Designing a minibinder for an alphaproteobacterial mobile element protein

A surface that mixes nonpolar patches with charged side chains poses a chemical problem: a binder must cover the patches without stranding charges away from water or a partner. The target here, a mobile element protein from Alphaproteobacteria, offers such a surface to a 69-residue, three-helix minibinder.

Target sequence, possibly one domain of the protein: MKQYAGIDVSLEYSSVCVVDADGCIVREAKVLSEPDALIAWFAEHGVAMERIGLEACPLSQWLYAGMTKADLAVELIETRHARAAFRTMPVKTDKKDARGIAQLMRLGWFRPVHCKSLPAQEVRALLTARKLIQGKLHDIE

Starting design: QRLSKKEKERVMDFLNFLYDLMEEFSKYGNDESMKKFERKVSEELNKYSKKEIRAILRNVDRMIEAALQ

Structure prediction before any mutation:
Amino acid sequence: MKQYAGIDVSLEYSSVCVVDADGCIVREAKVLSEPDALIAWFAEHGVAMERIGLEACPLSQWLYAGMTKADLAVELIETRHARAAFRTMPVKTDKKDARGIAQLMRLGWFRPVHCKSLPAQEVRALLTARKLIQGKLHDIE
Amino acid sequence: QRLSKKEKERVMDFLNFLYDLMEEFSKYGNDESMKKFERKVSEELNKYSKKEIRAILRNVDRMIEAALQ
Repeated sequence: MKQYAGIDVSLEYSSVCVVDADGCIVREAKVLSEPDALIAWFAEHGVAMERIGLEACPLSQWLYAGMTKADLAVELIETRHARAAFRTMPVKTDKKDARGIAQLMRLGWFRPVHCKSLPAQEVRALLTARKLIQGKLHDIE
Repeated sequence: QRLSKKEKERVMDFLNFLYDLMEEFSKYGNDESMKKFERKVSEELNKYSKKEIRAILRNVDRMIEAALQ
């Protein structure tokens, strides 16, 4: 019995939608946007997802890394391709929400984005930015 | 401390700005581009409240965690 999930990532809570092979909604929830919370939620659900879709953004890569280590079948998808696919779906959705993402996972209508290690220069930039952000926070405290 | 819907959107906007700027910097990776990167980050931070900057820092730490795994 194959099931598919879509996750609409937000800063504090993410929306999760699970659909079956026919596209019927099995479950919907708001789950804390942290790897451990999403891992626990899918474990409690009790049925292994065939695919779990995330639209690529900075926060979703963090979630992807943790969920992948827990052996969840998570996919990062490209925003441009997802929008085009929504317009052609038999299920009438023109939104990039958890339901739409779940249907894309069910139908296989997505272009995966591989989560790559950041190049050394991007890691250097990220660490530099962290220092600037922390310094700014201290300056205004 | 809980963020409003608007504050969450603004924090996510900064994280996307930062991610794009990091990619731009990596194309050159020299001292001049690093100075430009630092200036742009500092200038952008001026648009944000203390509460929003605190949330930005928390999420940058999550991005670093992912990058170092």

All structures, and all verdicts on whether binding rises, falls or holds, are computed rather than measured. Each variant is made from and compared with the reference, the best design so far, initially the starting one. Substituted residues always belong to the binder, and the residues they touch to the target.

1. Binder Asn16 in helix 1 rests on target Pro58, and Ala66 in helix 3 on target Trp62. What follows from N16H with A66G? Result: A predicted gain, and this variant becomes the reference. His16 stays on Pro58, while Gly66 only grazes Gln61 and Trp62. Binder Tyr19 picks up target Leu118, and binder Gln69 loses a hydrogen bond to target Lys69. The histidine ring may cover proline better, or glycine may let the helix settle closer, but neither substitution can be credited alone.

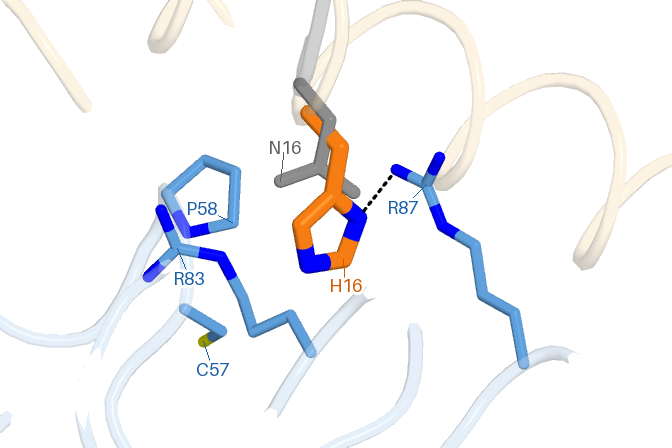
N16H is shown with the old side chain gray, the new one orange, and target Cys57, Pro58, Arg83 and Arg87 blue. Dashes in these pictures mark polar contacts in a single prediction; the text goes by what most predictions agree on, which may be fewer bonds.

2. Binder His16 touches target Pro58, while Ile64 in helix 3 lies against Leu126, Leu127 and Arg130. How does H16D with I64Y fare? Result: Predicted binding is weaker, so the reference stands. Asp16 still meets Pro58 and Tyr64 keeps both leucines, but neither Tyr64 nor binder Leu57 now rests against target Arg130. The bulky ring may disturb this patch, or a carboxylate may be a poor neighbour for nonpolar proline.

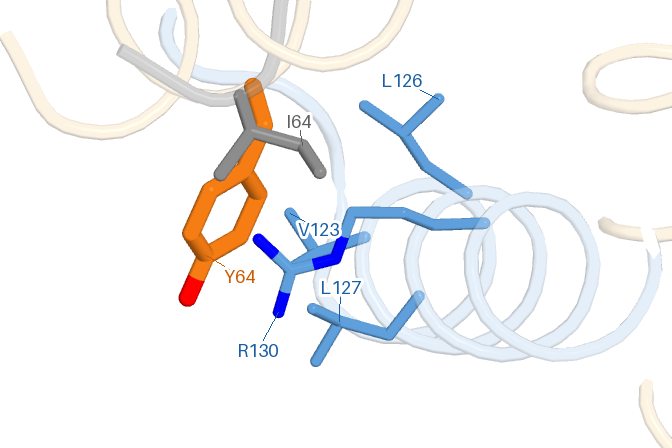
I64Y appears with target Val123, Leu126, Leu127 and Arg130.

3. In helix 1, binder Lys8 touches target Leu11 and forms a salt bridge with Glu12, whereas Phe17 has no lasting contact. What do K8R and F17Y do? Result: Together they are expected to help, and both enter the reference. Arg8 lies against Leu11 and Glu12 without the salt bridge, Tyr17 stays off the target, and binder Met12 gains target Pro58. That added nonpolar contact may contribute, though the contacts do not show which substitution matters.

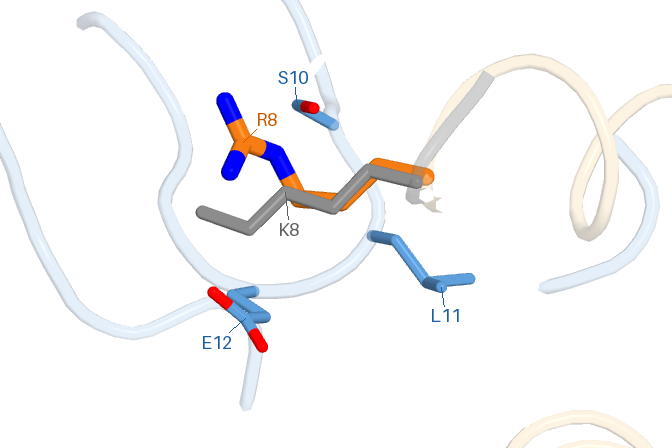
K8R is drawn beside target Ser10, Leu11 and Glu12.

4. Further along helix 1, binder Met22 covers target Glu122, Ala125 and Leu126, and Ser26 meets Glu122. What happens with M22A and S26G? Result: Predicted binding is about level, and neither is kept. Both small residues only brush the target. Binder Leu18 replaces binder Met63 on target Leu126, and binder Asp61 leans against target Arg130, so rearranged contacts may offset what is removed.

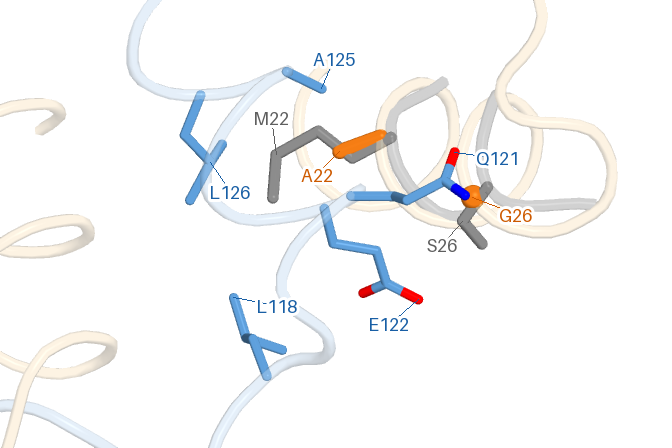
M22A and S26G appear with target Leu118, Gln121, Glu122, Ala125 and Leu126.

5. Binder Arg8 contacts target Leu11 and Glu12, and Tyr19, also in helix 1, contacts Leu118. What is the effect of R8F with Y19D? Result: A large predicted loss leaves the reference in place. Phe8 sits against Ser10 and Leu11, while Asp19 gives up Leu118 and scarcely reaches Pro58. A negative charge near nonpolar surface may be costly, as may an aromatic ring in place of a cation beside Glu12.

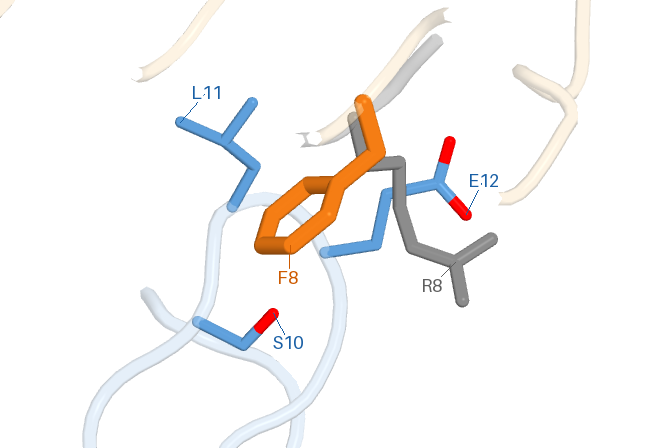
R8F is shown with target Ser10, Leu11 and Glu12.

6. Binder Asp20 in helix 1 has no regular partner, while Asn59 in helix 3 touches target Leu11 and Leu59. How do D20E and N59V compare? Result: Predicted binding is much weaker, and both are dropped. Glu20 remains unengaged and Val59 keeps only Leu59. Binder Arg62 gains target Leu59, but binder Arg8 loses target Glu12. Although valine is nonpolar, it branches close to the backbone and may fit this helical position poorly.

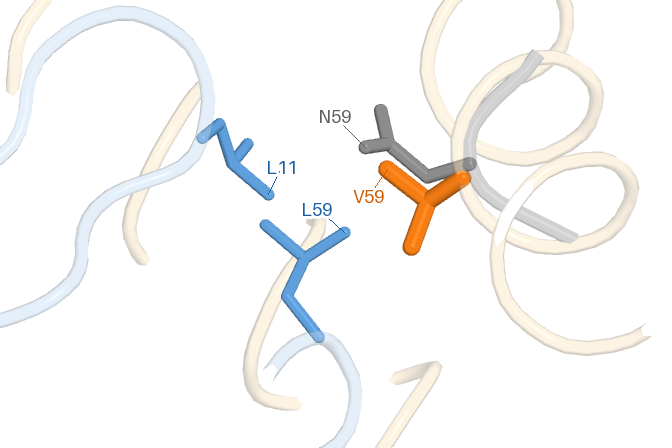
N59V is drawn with target Leu11 and Leu59.

7. Binder Ser26 meets target Glu122, and Lys47 in helix 2 makes no consistent contact. What comes of S26G with K47N? Result: There is little predicted change, and the reference stays. Gly26 skims Gln121 and Glu122, while Asn47 finds no partner. In agreement with variant 4, the serine side chain seems to contribute little.

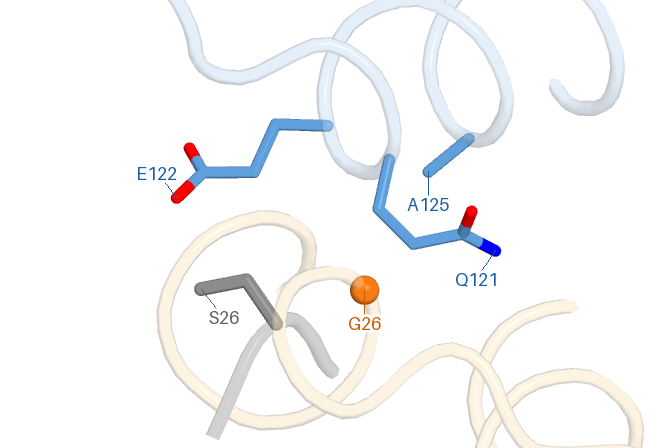
S26G appears beside target Gln121, Glu122 and Ala125.

8. Binder Lys50 in helix 3 lies on target Ile140, and Ser26 on Glu122. What if S26G is paired with K50A? Result: Predicted binding holds roughly steady, and neither is adopted. Ala50 still reaches Ile140, suggesting that this contact needs no long side chain, and Gly26 makes only glancing contacts. Binder Met22 and Phe25 lose target Ala125, and Phe25 also loses Gln121. In possible compensation, binder Met34 takes up Ala125 and binder Arg54 forms a salt bridge with target Glu141.

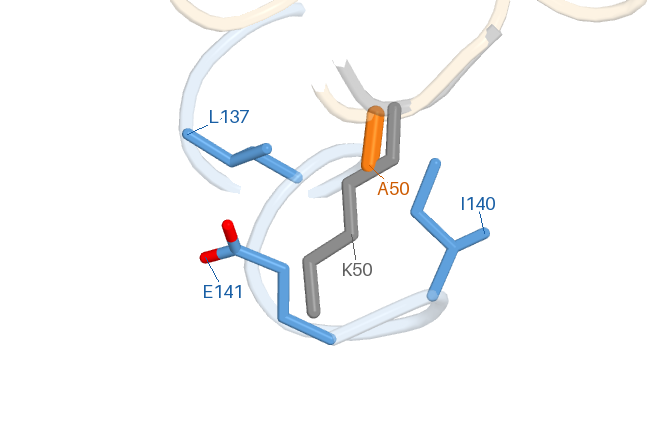
K50A is shown with target Leu137, Ile140 and Glu141.

9. Binder Leu45 in helix 2 sits against target Ile133 and Lys136, and Lys50 against Ile140. Do L45M and K50R alter the prediction? Result: Not appreciably, so the reference is retained. Met45 keeps both partners and Arg50 adds Glu141, while binder Val60 loses target Ile133. Each substitution preserves the character of its side chain, which probably explains the tolerance.

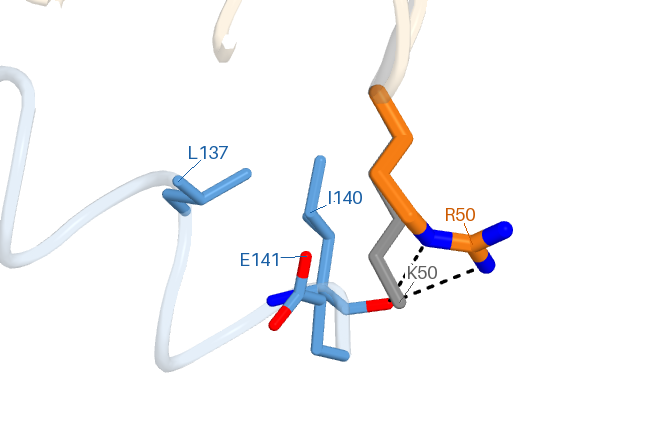
K50R is drawn near target Leu137, Ile140 and Glu141.

10. In helix 3, binder Ile53 touches target Lys136 and Leu137, and Asp61 forms a salt bridge with Arg130. What do I53W and D61R bring? Result: Neither a clear predicted gain nor a loss, and the reference remains. Trp53 extends to Ile140, while Arg61 forfeits the bridge and only grazes Arg130 and Gln134. Binder Asn46 loses its hydrogen bond to target Lys136, and binder Ile56 and Val60 leave target Ile133. The broad ring may offset these losses, or they may matter little.

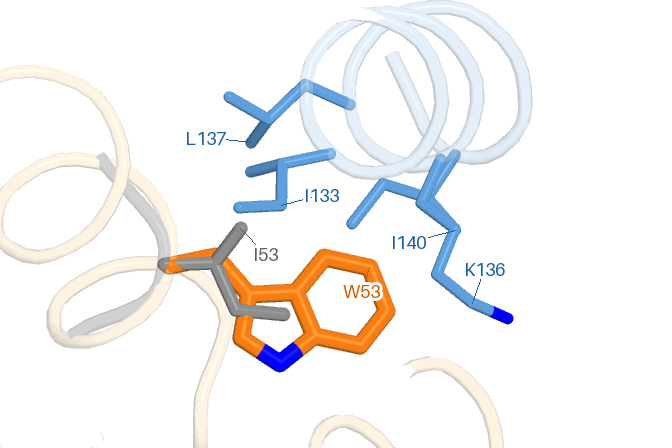
I53W appears with target Ile133, Lys136, Leu137 and Ile140.

11. Binder Tyr19 rests on target Leu118, and Arg54 in helix 3 on Leu137. How does Y19A with R54Q perform? Result: Predicted binding is much the same, and neither carries forward. Ala19 falls out of contact, Gln54 keeps Leu137, and the backbone of binder Gly29 gains a hydrogen bond to target Arg124. The tyrosine ring appears dispensable here, so variant 5 more likely suffers from what it introduces than from losing that ring.

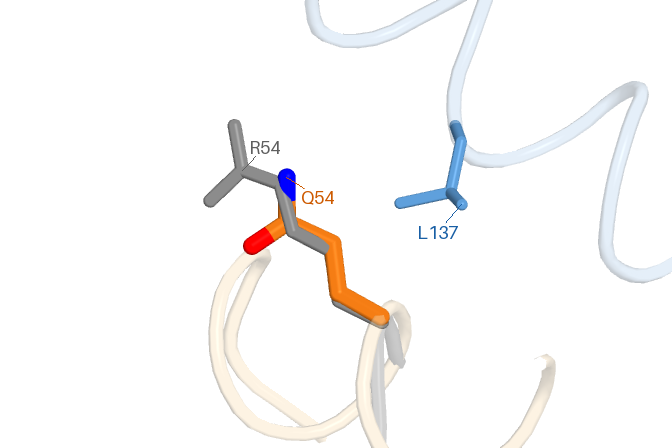
R54Q is shown beside target Leu137.

12. Binder Val41 in helix 2 touches target Leu132, and in the reference the Gly66 backbone hydrogen-bonds to target Gln61. What follows from V41Y with G66S? Result: The pair is expected to hurt greatly and is discarded. Tyr41 spreads onto Ala129, which binder Phe37 loses, and Ser66 trades the hydrogen bond for contact with Trp62. Binder Met12 also leaves target Pro58, and binder Ile53 leaves target Lys136. Added bulk at either position may shift the helices out of their fit.

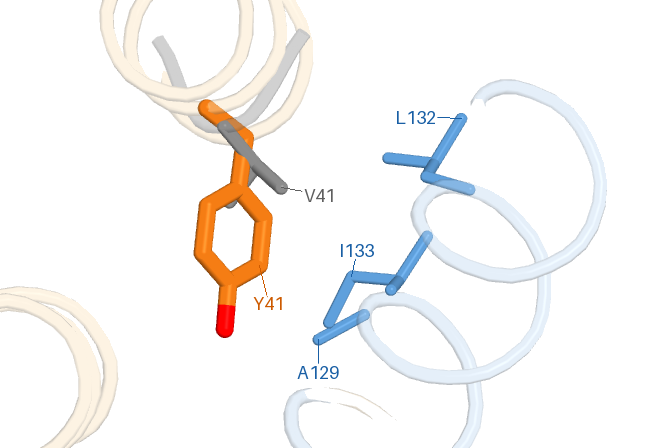
V41Y is drawn with target Ala129, Leu132 and Ile133.

13. In the binder's opening loop, Arg2 lightly brushes target Glu12, and Leu3 brushes Leu11 and Glu12. What do R2K and L3M change? Result: Predicted binding is essentially unchanged, as is the reference. Lys2 has no stable contact, and Met3 stays on the fringe of the same two residues. Conservative substitutions this far out probably have little to disturb.

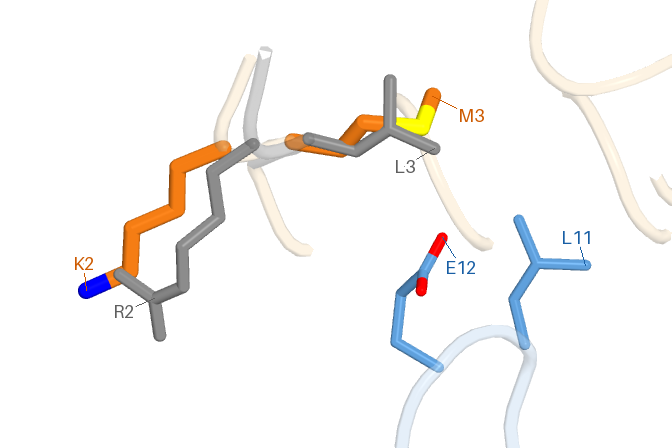
L3M and R2K appear with target Leu11 and Glu12.

14. Binder Leu3 skims target Leu11 and Glu12, while Leu18 in helix 1 sits on Ala129. What happens with L3Q and L18A? Result: The predicted loss is large, and both are set aside. Gln3 makes firmer contact with Glu12, but Ala18 no longer reaches the target. Shortening the leucine plausibly leaves a nonpolar gap over the small Ala129, although this variant does not isolate that effect.

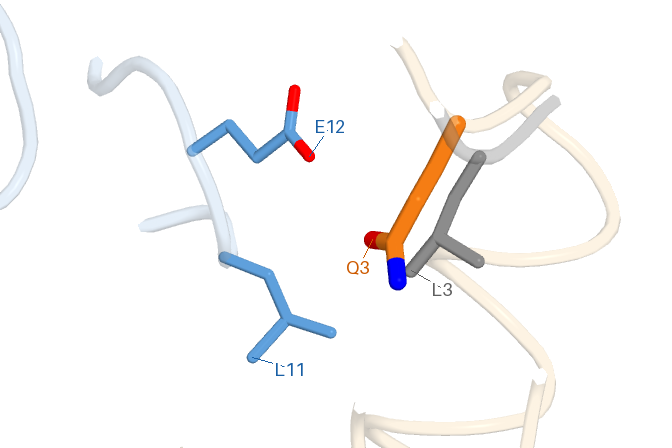
L3Q is shown next to target Leu11 and Glu12.

15. Binder Arg8 lies along target Leu11 and Glu12, and Ile53 along Lys136 and Leu137. Where do R8A and I53L leave the design? Result: It is about even with the reference in predicted binding and does not replace it. Ala8 keeps only Leu11, Leu53 keeps only Leu137, and binder Leu45 gains target Leu132. A positive charge at binder position 8 therefore seems unnecessary, which cautions against crediting arginine for variant 3.

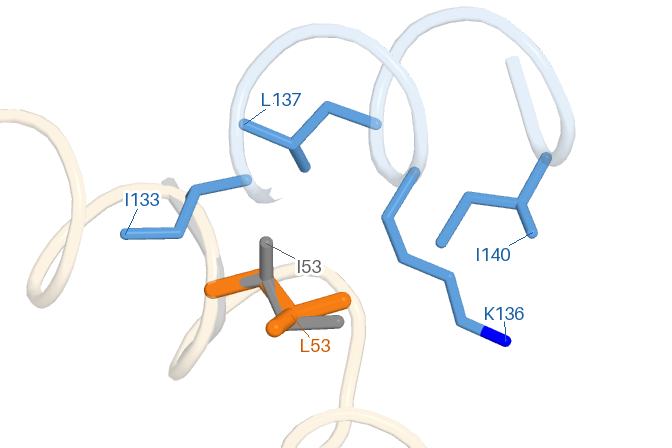
I53L is drawn with target Ile133, Lys136, Leu137 and Ile140.

16. Binder Arg2 grazes target Glu12, while Arg62 in helix 3 forms a salt bridge with target Glu34 and lies on target Trp62. What is the effect of R2Y with R62E? Result: Predicted binding is far weaker, and the reference stands. Tyr2 has no lasting partner, and Glu62 loses the bridge and hardly meets target Leu59 and Trp62. Binder Arg8, Met12 and Asn59 lose target Glu12, Pro58 and Leu59, respectively. Repulsion from Glu34 is a likely cause, though R2Y may contribute.

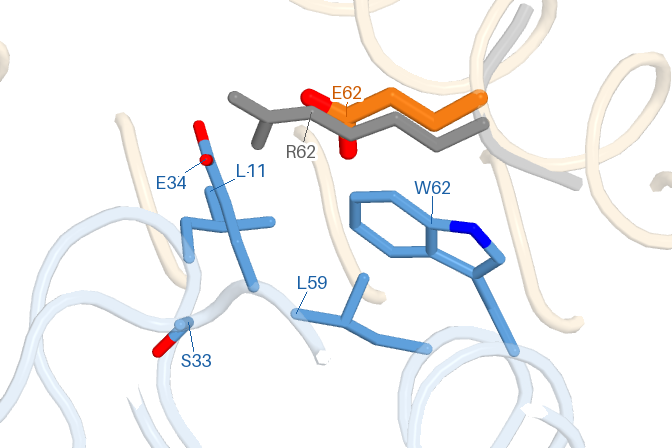
R62E appears with target Leu11, Ser33, Glu34, Leu59 and Trp62.

The best design overall is variant 3, which carries K8R, N16H, F17Y and A66G. Its predicted binding is far stronger than that of the starting design, and its interface is modelled with confidence.

Final sequence: QRLSKKERERVMDFLHYLYDLMEEFSKYGNDESMKKFERKVSEELNKYSKKEIRAILRNVDRMIEGALQ

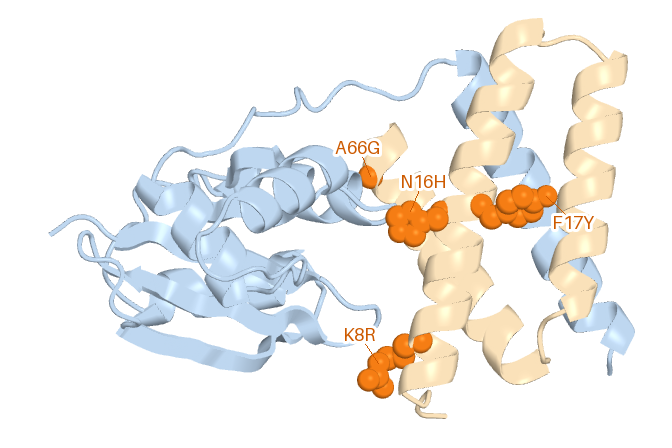
The whole final complex shows the target in pale blue, the binder in pale orange, and side chains that differ from the start as orange spheres.

The predictions favor nonpolar cover along the target helix running through Ala125 to Ile140, supplied by binder Leu18, Phe37, Val41, Leu45, Ile53, Leu57, Val60 and Ile64. Binder Met12, Leu15, His16 and Met63 surround target Pro58. Nearby, the favored binder residues are asparagine at 59, glycine at 66, and arginine at 62, whose charge meets target Glu34 and whose long side chain lies on target Trp62.

Because substitutions come in pairs, advice on single positions is inferred. The predictions argue against shrinking binder Leu18, putting large rings at 8, 41 or 64, using valine at 59 or serine at 66, and placing acidic residues at 16, 19 or 62. They leave more freedom at binder positions 22, 26, 47, 50, 53, 54 and 61, where the changes tried bring no clear predicted gain or loss.